The target is a YARHG domain-containing protein from Flavobacterium.

Target sequence: MPGIYPEASTRLLTFADVRGLTKWDLKIMRNEIYARYGYVFKTSDMNRYFNNQSWYHAQYENVDGFLNTYEKKNIAFIKKQE

Starting minibinder: NAEERRLEAAEELKDFLEENGFEVSLEENEDGEPIVVVKMEDKKMIFRYEDEDKVYALYDEDDEFLAYIATKEDAVLALD

The two are predicted to dock like this:
Amino acid sequence: MPGIYPEASTRLLTFADVRGLTKWDLKIMRNEIYARYGYVFKTSDMNRYFNNQSWYHAQYENVDGFLNTYEKKNIAFIKKQE
Amino acid sequence: NAEERRLEAAEELKDFLEENGFEVSLEENEDGEPIVVVKMEDKKMIFRYEDEDKVYALYDEDDEFLAYIATKEDAVLALD
């Protein structure tokens, strides 16, 4: 599973997974979940970041229907840490 | 069963936090579920065990969710 934070798609994240991460790190962690499904990013910073990742291929304007149970919980959890 | 596991997890966390110097009480929330209340000089922190995912959930005194905590050792770090 590509990205720095593949665990965000495979299990429940906890405090240990996010402690010491910067706000930027957390933003990348959260958006990698979307990027792995081919989400088309609308903001310039996320678009630039993921277009430089060899594994990223923009495909869909909405990927919410692909998210698994862990990913949904993790997105909410990461947002609270930001 | 889940009630027993929640109580056991709460007791384990309470004992561990006391060993680490925290002022802790075992209480119940409005739903009768065991909670671990940590009293600090300027705030109160609350842990509840979520049996489905086998993690503690940490809340502030306004019952706002803060974090999932995998182990009692991580609970100590989260309170720092």

Nothing here is measured in a lab: every structure and every outcome is a computed prediction.

## Round 1

The binder takes two swaps, isoleucine 69 to tyrosine and leucine 77 to methionine. Ile69, on strand 5, rests against target Phe15, while Leu77, on helix 2, grazes target Phe15 and Arg19. The variant is predicted to be a much weaker binder. It has no reliable placement on the target, so there are no new contacts to read. Tyrosine may be too bulky here, though either swap could be responsible. The start remains the working design.

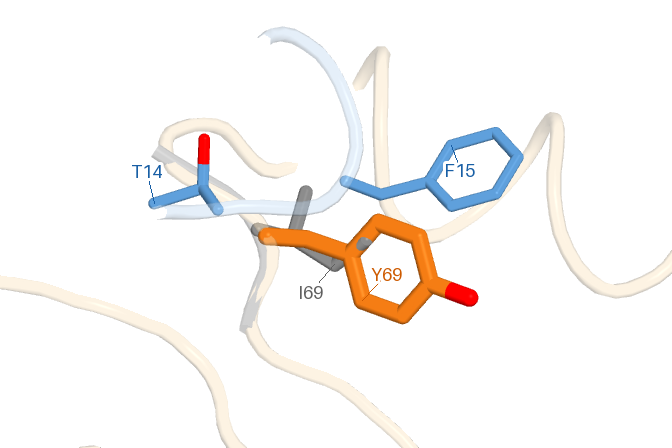
Isoleucine 69 to tyrosine beside target Thr14 and Phe15, with the old side chain gray, the new one orange and target residues blue. The close-ups each come from a single predicted structure, whose polar contacts are dashed; the text goes by what most predictions agree on, which may be fewer bonds.

## Round 2

Leucine 66 goes to glutamine and tyrosine 68 to phenylalanine, both on strand 5. Leu66 makes a backbone hydrogen bond to target Gln81. Tyr68 lies against target Leu12, Thr14 and Phe77 and bonds backbone to backbone with Phe15. As a result of the pair, predicted affinity is gained.

Those contacts survive, and Phe68 also reaches target Lys73. Binder Asp74 and Leu77 settle against target Phe15 as Ile69 eases away. A ring without a hydroxyl may suit this largely nonpolar patch, though Gln66 could contribute. Both swaps enter the working design.

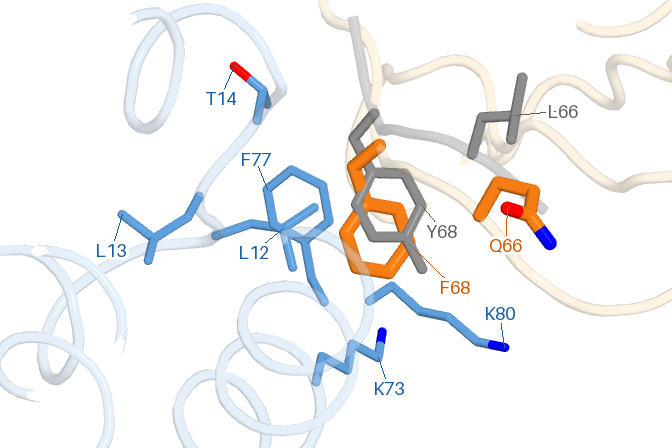
Tyrosine 68 to phenylalanine and leucine 66 to glutamine, with target Leu12, Thr14, Lys73, Phe77 and Lys80.

## Round 3

The swaps are glutamine 66 to tyrosine and alanine 78 to proline. Gln66 holds the backbone bond to target Gln81, and Ala78, on helix 2, touches target Phe15. Outcome: likely a looser binder than the working design.

Both contacts persist, and binder Ile69 and Leu77 pick up target Phe15 and Arg19 respectively. However, Phe68 loses target Lys73 and Asp74 loses target Phe15. Proline may distort the helix. Neither swap is kept.

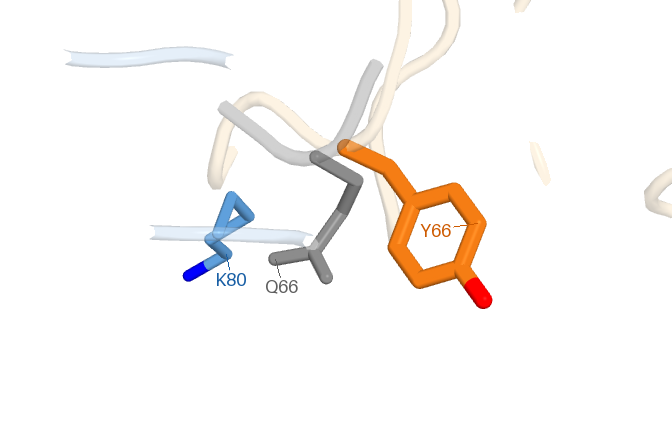
Glutamine 66 to tyrosine near target Lys80.

## Round 4

Two loop residues change, aspartate 53 to glutamine and alanine 70 to leucine. Asp53 touches target Leu12 and forms a salt bridge with Lys73, while Ala70 sits against target Thr14. The variant probably binds far worse, and its position on the target is uncertain. Neutral glutamine cannot make the salt bridge, and leucine may crowd Thr14. The working design stands.

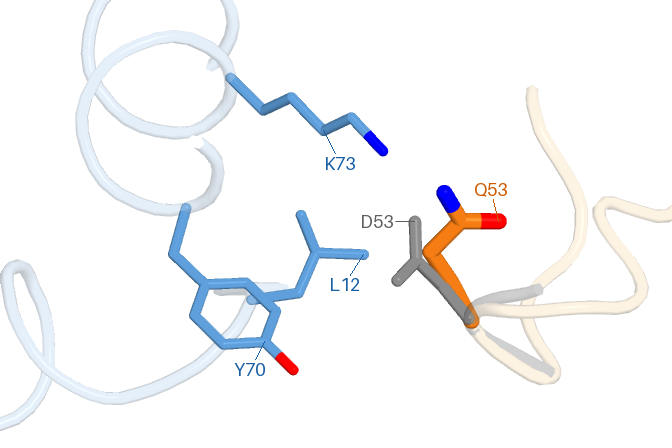
Aspartate 53 to glutamine, overlaid on the earlier pose, with target Leu12, Tyr70 and Lys73.

## Round 5

Glutamate 64 becomes lysine and leucine 77 becomes isoleucine. Glu64, in a loop, forms a salt bridge with target Lys80, and Leu77 leans on target Phe15. Predicted binding after these swaps is reduced.

Lys64 finds no lasting partner. Ile77 touches target Phe15 and Arg19, and binder Ile69 regains Phe15. Replacing an attractive charge pair with like charges plausibly outweighs the added packing. Both swaps are dropped.

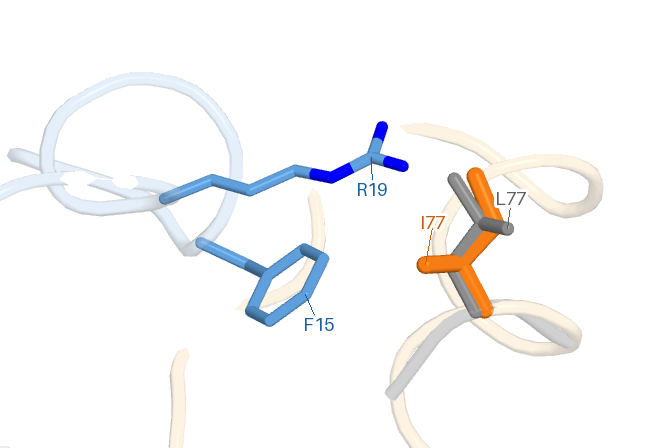
Leucine 77 to isoleucine with target Phe15 and Arg19.

## Round 6

This round changes aspartate 53 to tyrosine and alanine 70 to threonine. The old residues contact target Leu12 and Lys73, and target Thr14, respectively. The pair appears to impair predicted binding severely, leaving no dependable model of the complex. As in round 4, a charge is removed at 53 and bulk is added at 70, so the two possible causes stay entangled. Neither carries forward.

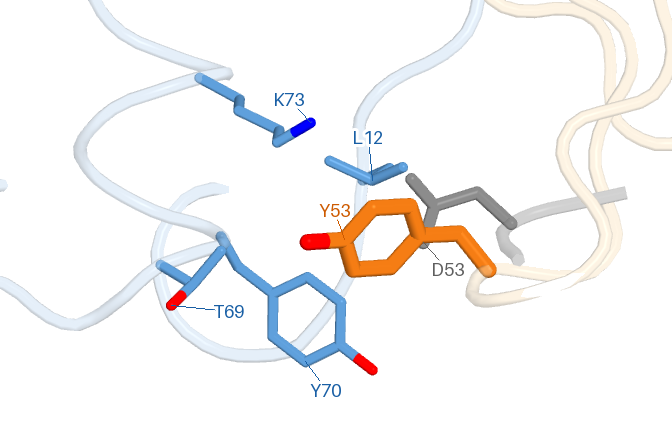
Aspartate 53 to tyrosine with target Leu12, Thr69, Tyr70 and Lys73.

## Round 7

Aspartate 53 to glutamine now comes with leucine 77 to proline. Asp53 pairs with target Lys73, and Leu77 contacts target Phe15. This variant is expected to be a far weaker binder than the working design, and it finds no convincing placement. Losing the salt bridge may be enough, but proline could also break helix 2. It is set aside.

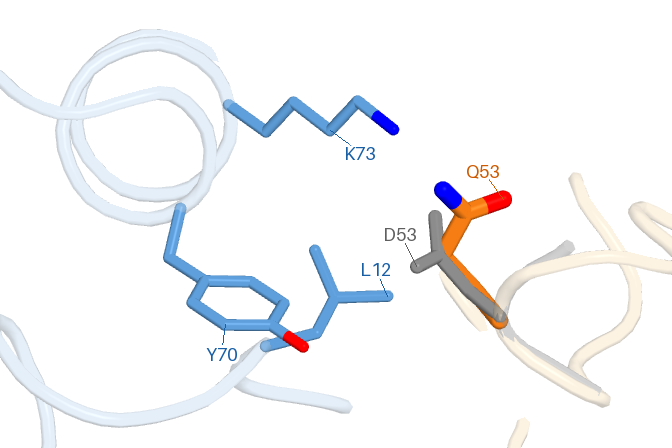
Aspartate 53 to glutamine, overlaid on the earlier pose, beside target Leu12, Tyr70 and Lys73.

## Round 8

The swaps are tyrosine 59 to phenylalanine and alanine 78 to valine. Tyr59, on strand 4, has no consistent contact with the target, while Ala78 touches target Phe15. With these changes, computed affinity rises.

Phe59 stays off the interface and Val78 still meets Phe15. Valine's extra methyl groups may fit the aromatic ring more snugly, although Phe59 could act through the binder's own fold. Both join the working design.

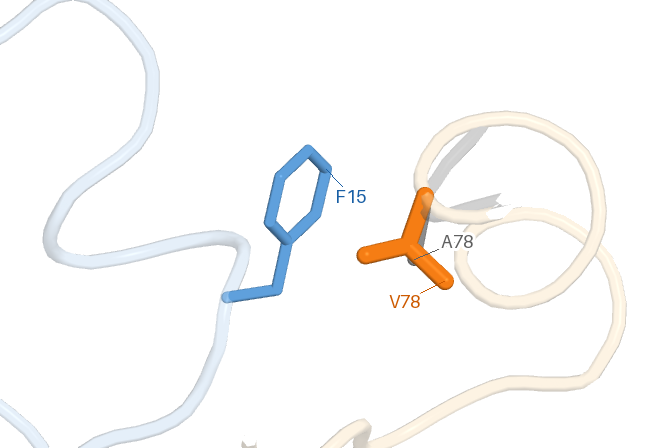
Alanine 78 to valine next to target Phe15.

## Round 9

Valine 55 goes to alanine and phenylalanine 68 to threonine. Val55, on strand 4, touches target Leu12, and Phe68 spans target Leu12, Thr14, Lys73 and Phe77. Outcome: likely a much looser binder, with no trustworthy pose. Both swaps shrink side chains around Leu12, which probably hollows out the hydrophobic center of the interface. They are discarded.

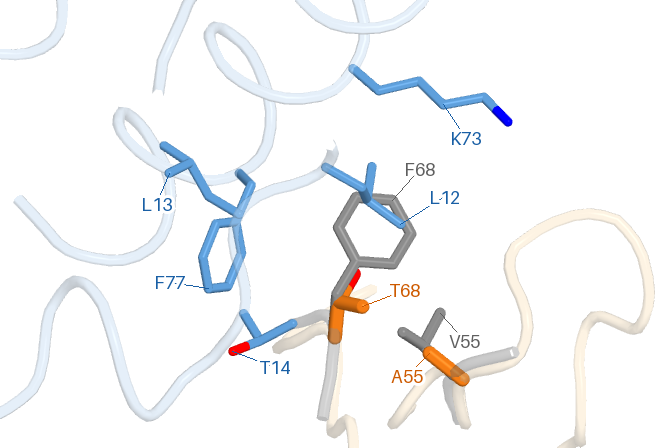
Phenylalanine 68 to threonine and valine 55 to alanine, with target Leu12, Thr14, Lys73 and Phe77.

## Round 10

Phenylalanine 68 becomes proline and valine 78 returns to alanine. Both old residues engage target Phe15, Phe68 through the backbone and Val78 through packing. The variant probably binds far worse.

Ala78 still touches Phe15, but Pro68 keeps only target Leu12 and Phe77. Proline has no amide hydrogen to donate, which may explain the vanished backbone bond. Binder Val55, Glu64 and Phe65 lose target Leu12, Lys80 and Phe77 respectively. New contacts from Phe65 to target Lys73 and from Gln66 to target Lys80 evidently do not compensate. The working design is unchanged.

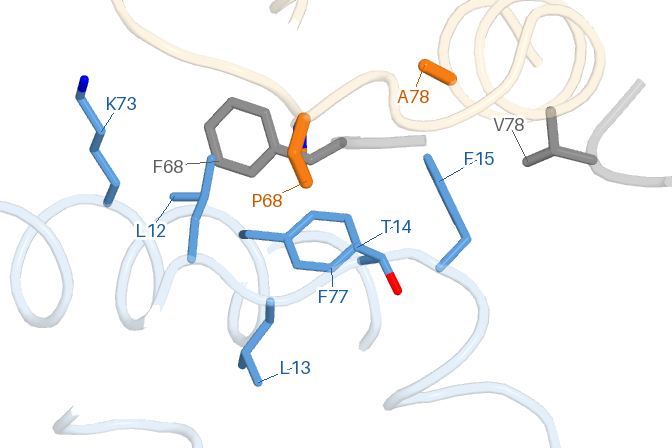
Phenylalanine 68 to proline and valine 78 to alanine, with target Leu12, Thr14, Phe15 and Phe77.

## Round 11

Alanine 57 goes to serine and alanine 70 to glycine. Ala57, on strand 4, makes no lasting target contact, and Ala70 rests on target Thr14. Binding after the swaps is tentatively predicted to improve.

Ser57 also stays clear of the target, and Gly70 only brushes Thr14, so the contacts do not explain the gain. Glycine may relieve crowding or let the loop turn more easily, but its effect cannot be separated from serine's. Both enter the working design.

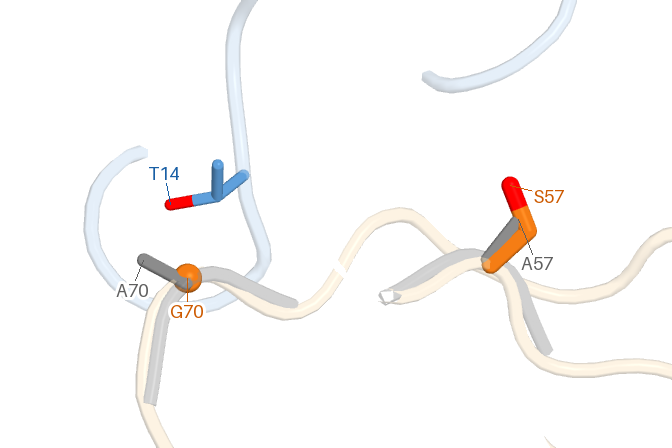
Alanine 70 to glycine and alanine 57 to serine, with target Thr14.

## Round 12

The swaps are arginine 5 to glutamate and phenylalanine 68 to tyrosine. Arg5, on helix 1, has no regular target partner, while Phe68 fills the patch between target Leu12 and Phe77. Together they appear to weaken modelled binding.

Glu5 gains no partner and Tyr68 keeps every contact, so the contacts show no cause. The hydroxyl may be costly to bury, consistent with round 2. Neither swap is kept.

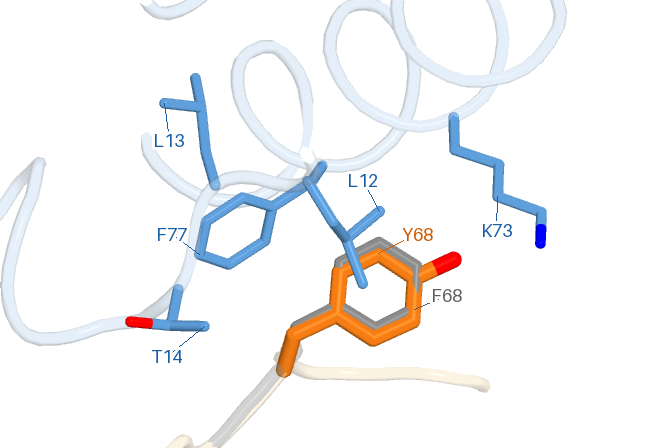
Phenylalanine 68 to tyrosine with target Leu12, Thr14, Lys73 and Phe77.

## Round 13

Phenylalanine 68 to tyrosine is now paired with leucine 77 to isoleucine. Phe68 occupies the same patch, and Leu77 at this stage only skims target Phe15 and Arg19. The variant is predicted to be a weaker binder.

Tyr68 preserves the contacts, and Ile77 presses more firmly on Phe15 and Arg19. As in round 5, that extra packing brings no net gain. Rounds 2, 12 and 13 all point toward phenylalanine at 68, although none isolates it. The working design stands.

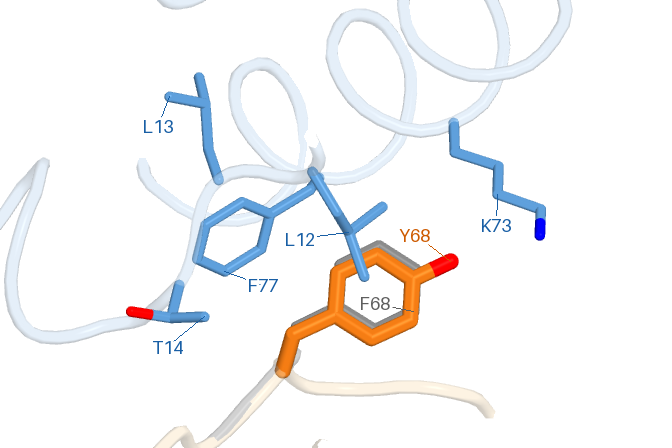
Phenylalanine 68 to tyrosine amid target Leu12, Leu13, Thr14, Lys73 and Phe77.

## Round 14

Strand 5 takes alanine 67 to tyrosine and isoleucine 69 to tyrosine. Ala67 lies against target Phe77, and Ile69 lightly touches target Thr14 and Phe15. As a result, much predicted affinity is lost, and no clear docking emerges. Two large rings flanking Phe68 may keep the strand from approaching the target. Both are dropped.

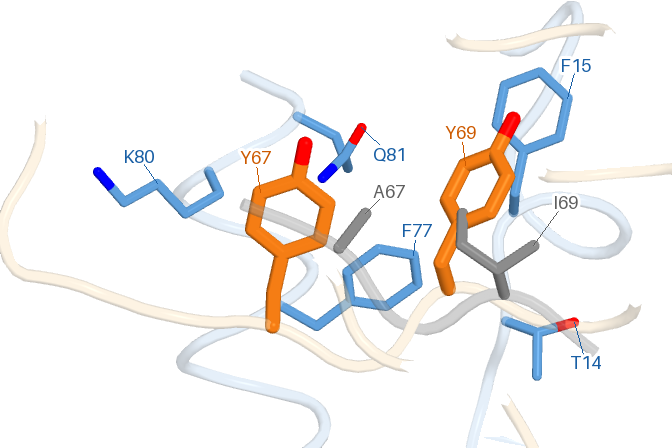
Alanine 67 and isoleucine 69 to tyrosine, overlaid on the earlier pose, with target Thr14, Phe15 and Phe77.

## Round 15

Phenylalanine 65 goes to tyrosine and phenylalanine 68 to glutamine. Both rings touch target Phe77, with Phe65 reaching it from a loop. Outcome: likely far looser than the working design, with the placement unresolved. Both swaps bring polar groups to a hydrophobic surface, and glutamine also gives up the broad ring at 68. Neither carries forward.

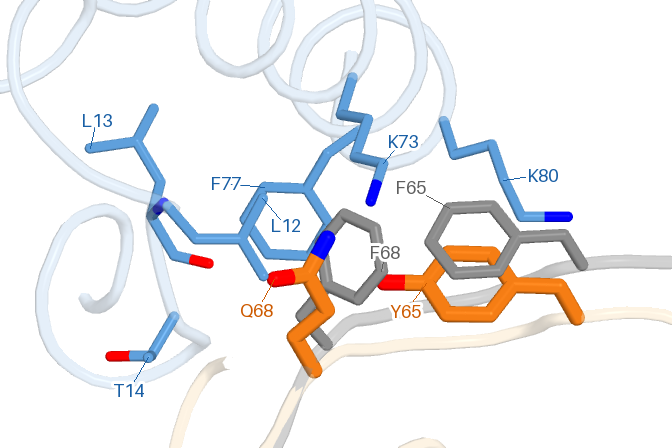
Phenylalanine 68 to glutamine and phenylalanine 65 to tyrosine, with target Leu12, Lys73, Phe77 and Lys80.

## Round 16

Aspartate 53 becomes glycine and isoleucine 69 becomes methionine. Asp53 contacts target Leu12 and Lys73, while Ile69 grazes target Thr14 and Phe15. This variant probably binds much worse.

Gly53 hardly reaches Leu12 and has no salt bridge, whereas Met69 makes the same light contacts as isoleucine. Binder Val55 picks up target Thr14, but Glu64 lets go of target Lys80. The loss of both charge pairs is a plausible cause. The swaps are set aside.

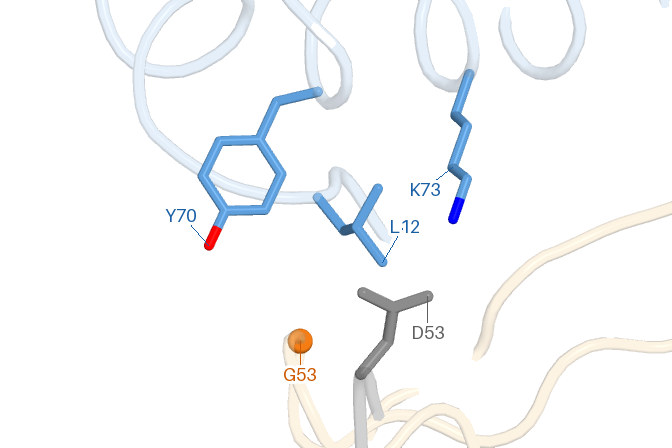
Aspartate 53 to glycine with target Leu12, Tyr70 and Lys73.

## Round 17

The swaps are valine 55 to tyrosine and glycine 70 to asparagine. Val55 sits on target Leu12, and Gly70 just reaches target Thr14. Predicted binding afterward is sharply reduced, and the complex has no credible arrangement. Both swaps add bulk facing the same target loop, which may leave too little room. Neither is kept.

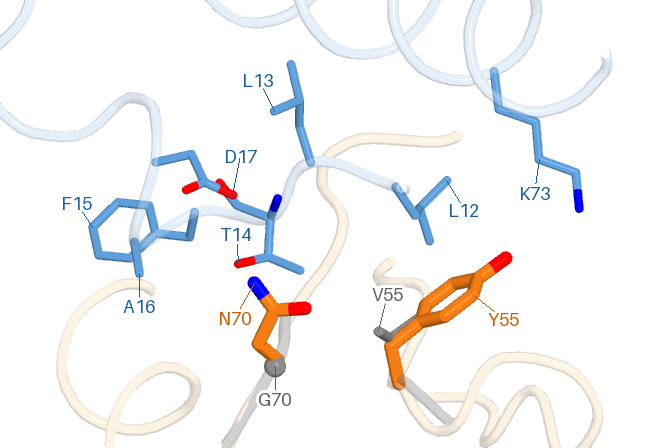
Valine 55 to tyrosine and glycine 70 to asparagine, overlaid on the earlier pose, with target Leu12, Thr14, Phe15 and Lys73.

## Round 18

Glutamate 64 goes to arginine and glycine 70 to glutamate. Glu64 pairs with target Lys80, and Gly70 skims target Thr14. The pair appears to impair modelled binding greatly.

Arg64 has no stable partner, like lysine in round 5. Glu70 presses against Thr14, and binder Ala67 loses target Phe77. Charge reversal and a crowded loop may both contribute. The working design is unchanged.

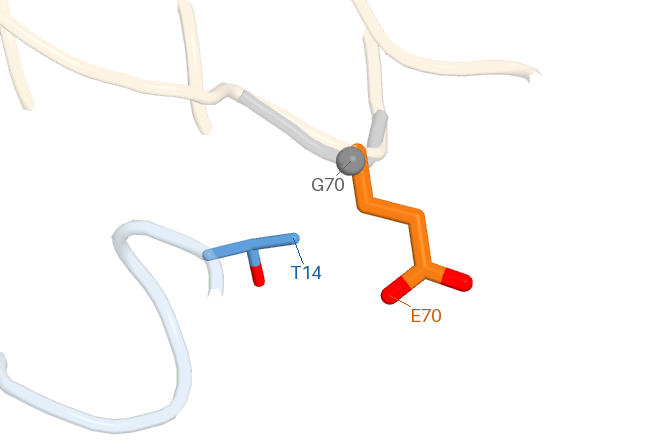
Glycine 70 to glutamate beside target Thr14.

## Round 19

Phenylalanine 68 becomes leucine and isoleucine 69 becomes valine. Phe68 covers target Leu12, Thr14, Lys73 and Phe77, while Ile69 brushes target Thr14 and Phe15. The variant is predicted to be a far weaker binder and has no reliable placement. Both residues remain hydrophobic, which suggests that size and shape matter too, perhaps chiefly the flat ring at 68. Both swaps are dropped.

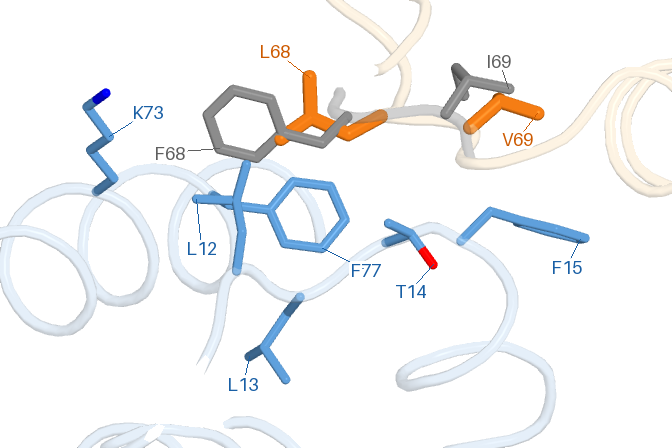
Phenylalanine 68 to leucine and isoleucine 69 to valine, with target Leu12, Thr14, Phe15 and Phe77.

## What the predictions favor

The best design is the working design from round 11, which carries Ser57, Phe59, Gln66, Phe68, Gly70 and Val78. It is predicted to bind far better than the start, and its interface is modelled with confidence.

Final sequence: NAEERRLEAAEELKDFLEENGFEVSLEENEDGEPIVVVKMEDKKMIFRYEDEDKVYSLFDEDDEFQAFIGTKEDAVLVLD

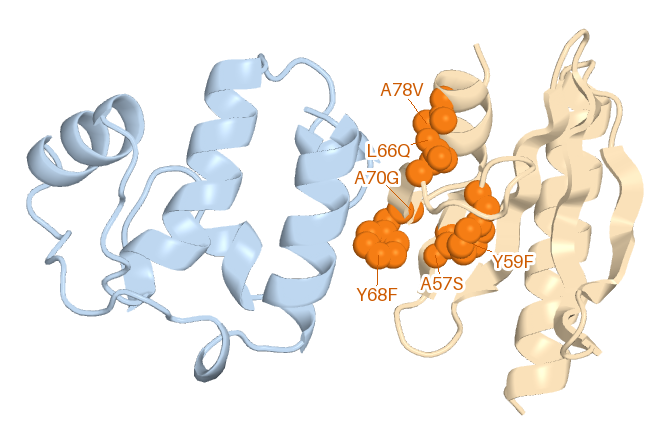
The whole final complex, with the target pale blue, the binder pale orange and side chains that differ from the start as orange spheres.

The predictions favor a hydrophobic center built around phenylalanine at binder position 68, lying across target Leu12, Thr14, Lys73 and Phe77. Backbone hydrogen bonds from Phe68 to target Phe15 and from Gln66 to target Gln81 hold strand 5 in place. Compact nonpolar residues surround this center, with Val55 on target Leu12, Ala67 on target Phe77 and Val78 on target Phe15. Binder Phe65 adds another ring against Phe77.

At the rim, the target's positive charges call for acidic partners. Binder Asp53 pairs with Lys73, Glu64 with Lys80, and Asp74 with Arg19 while also touching Phe15. Position 70 does best with glycine.

Since every swap is tested in a pair, individual preferences remain inferences. With that caution, the predictions argue against removing the acid at 53, placing a positive charge at 64, replacing the phenylalanine at 68, adding bulk at 55, 67, 69 or 70, and putting proline into strand 5 or helix 2.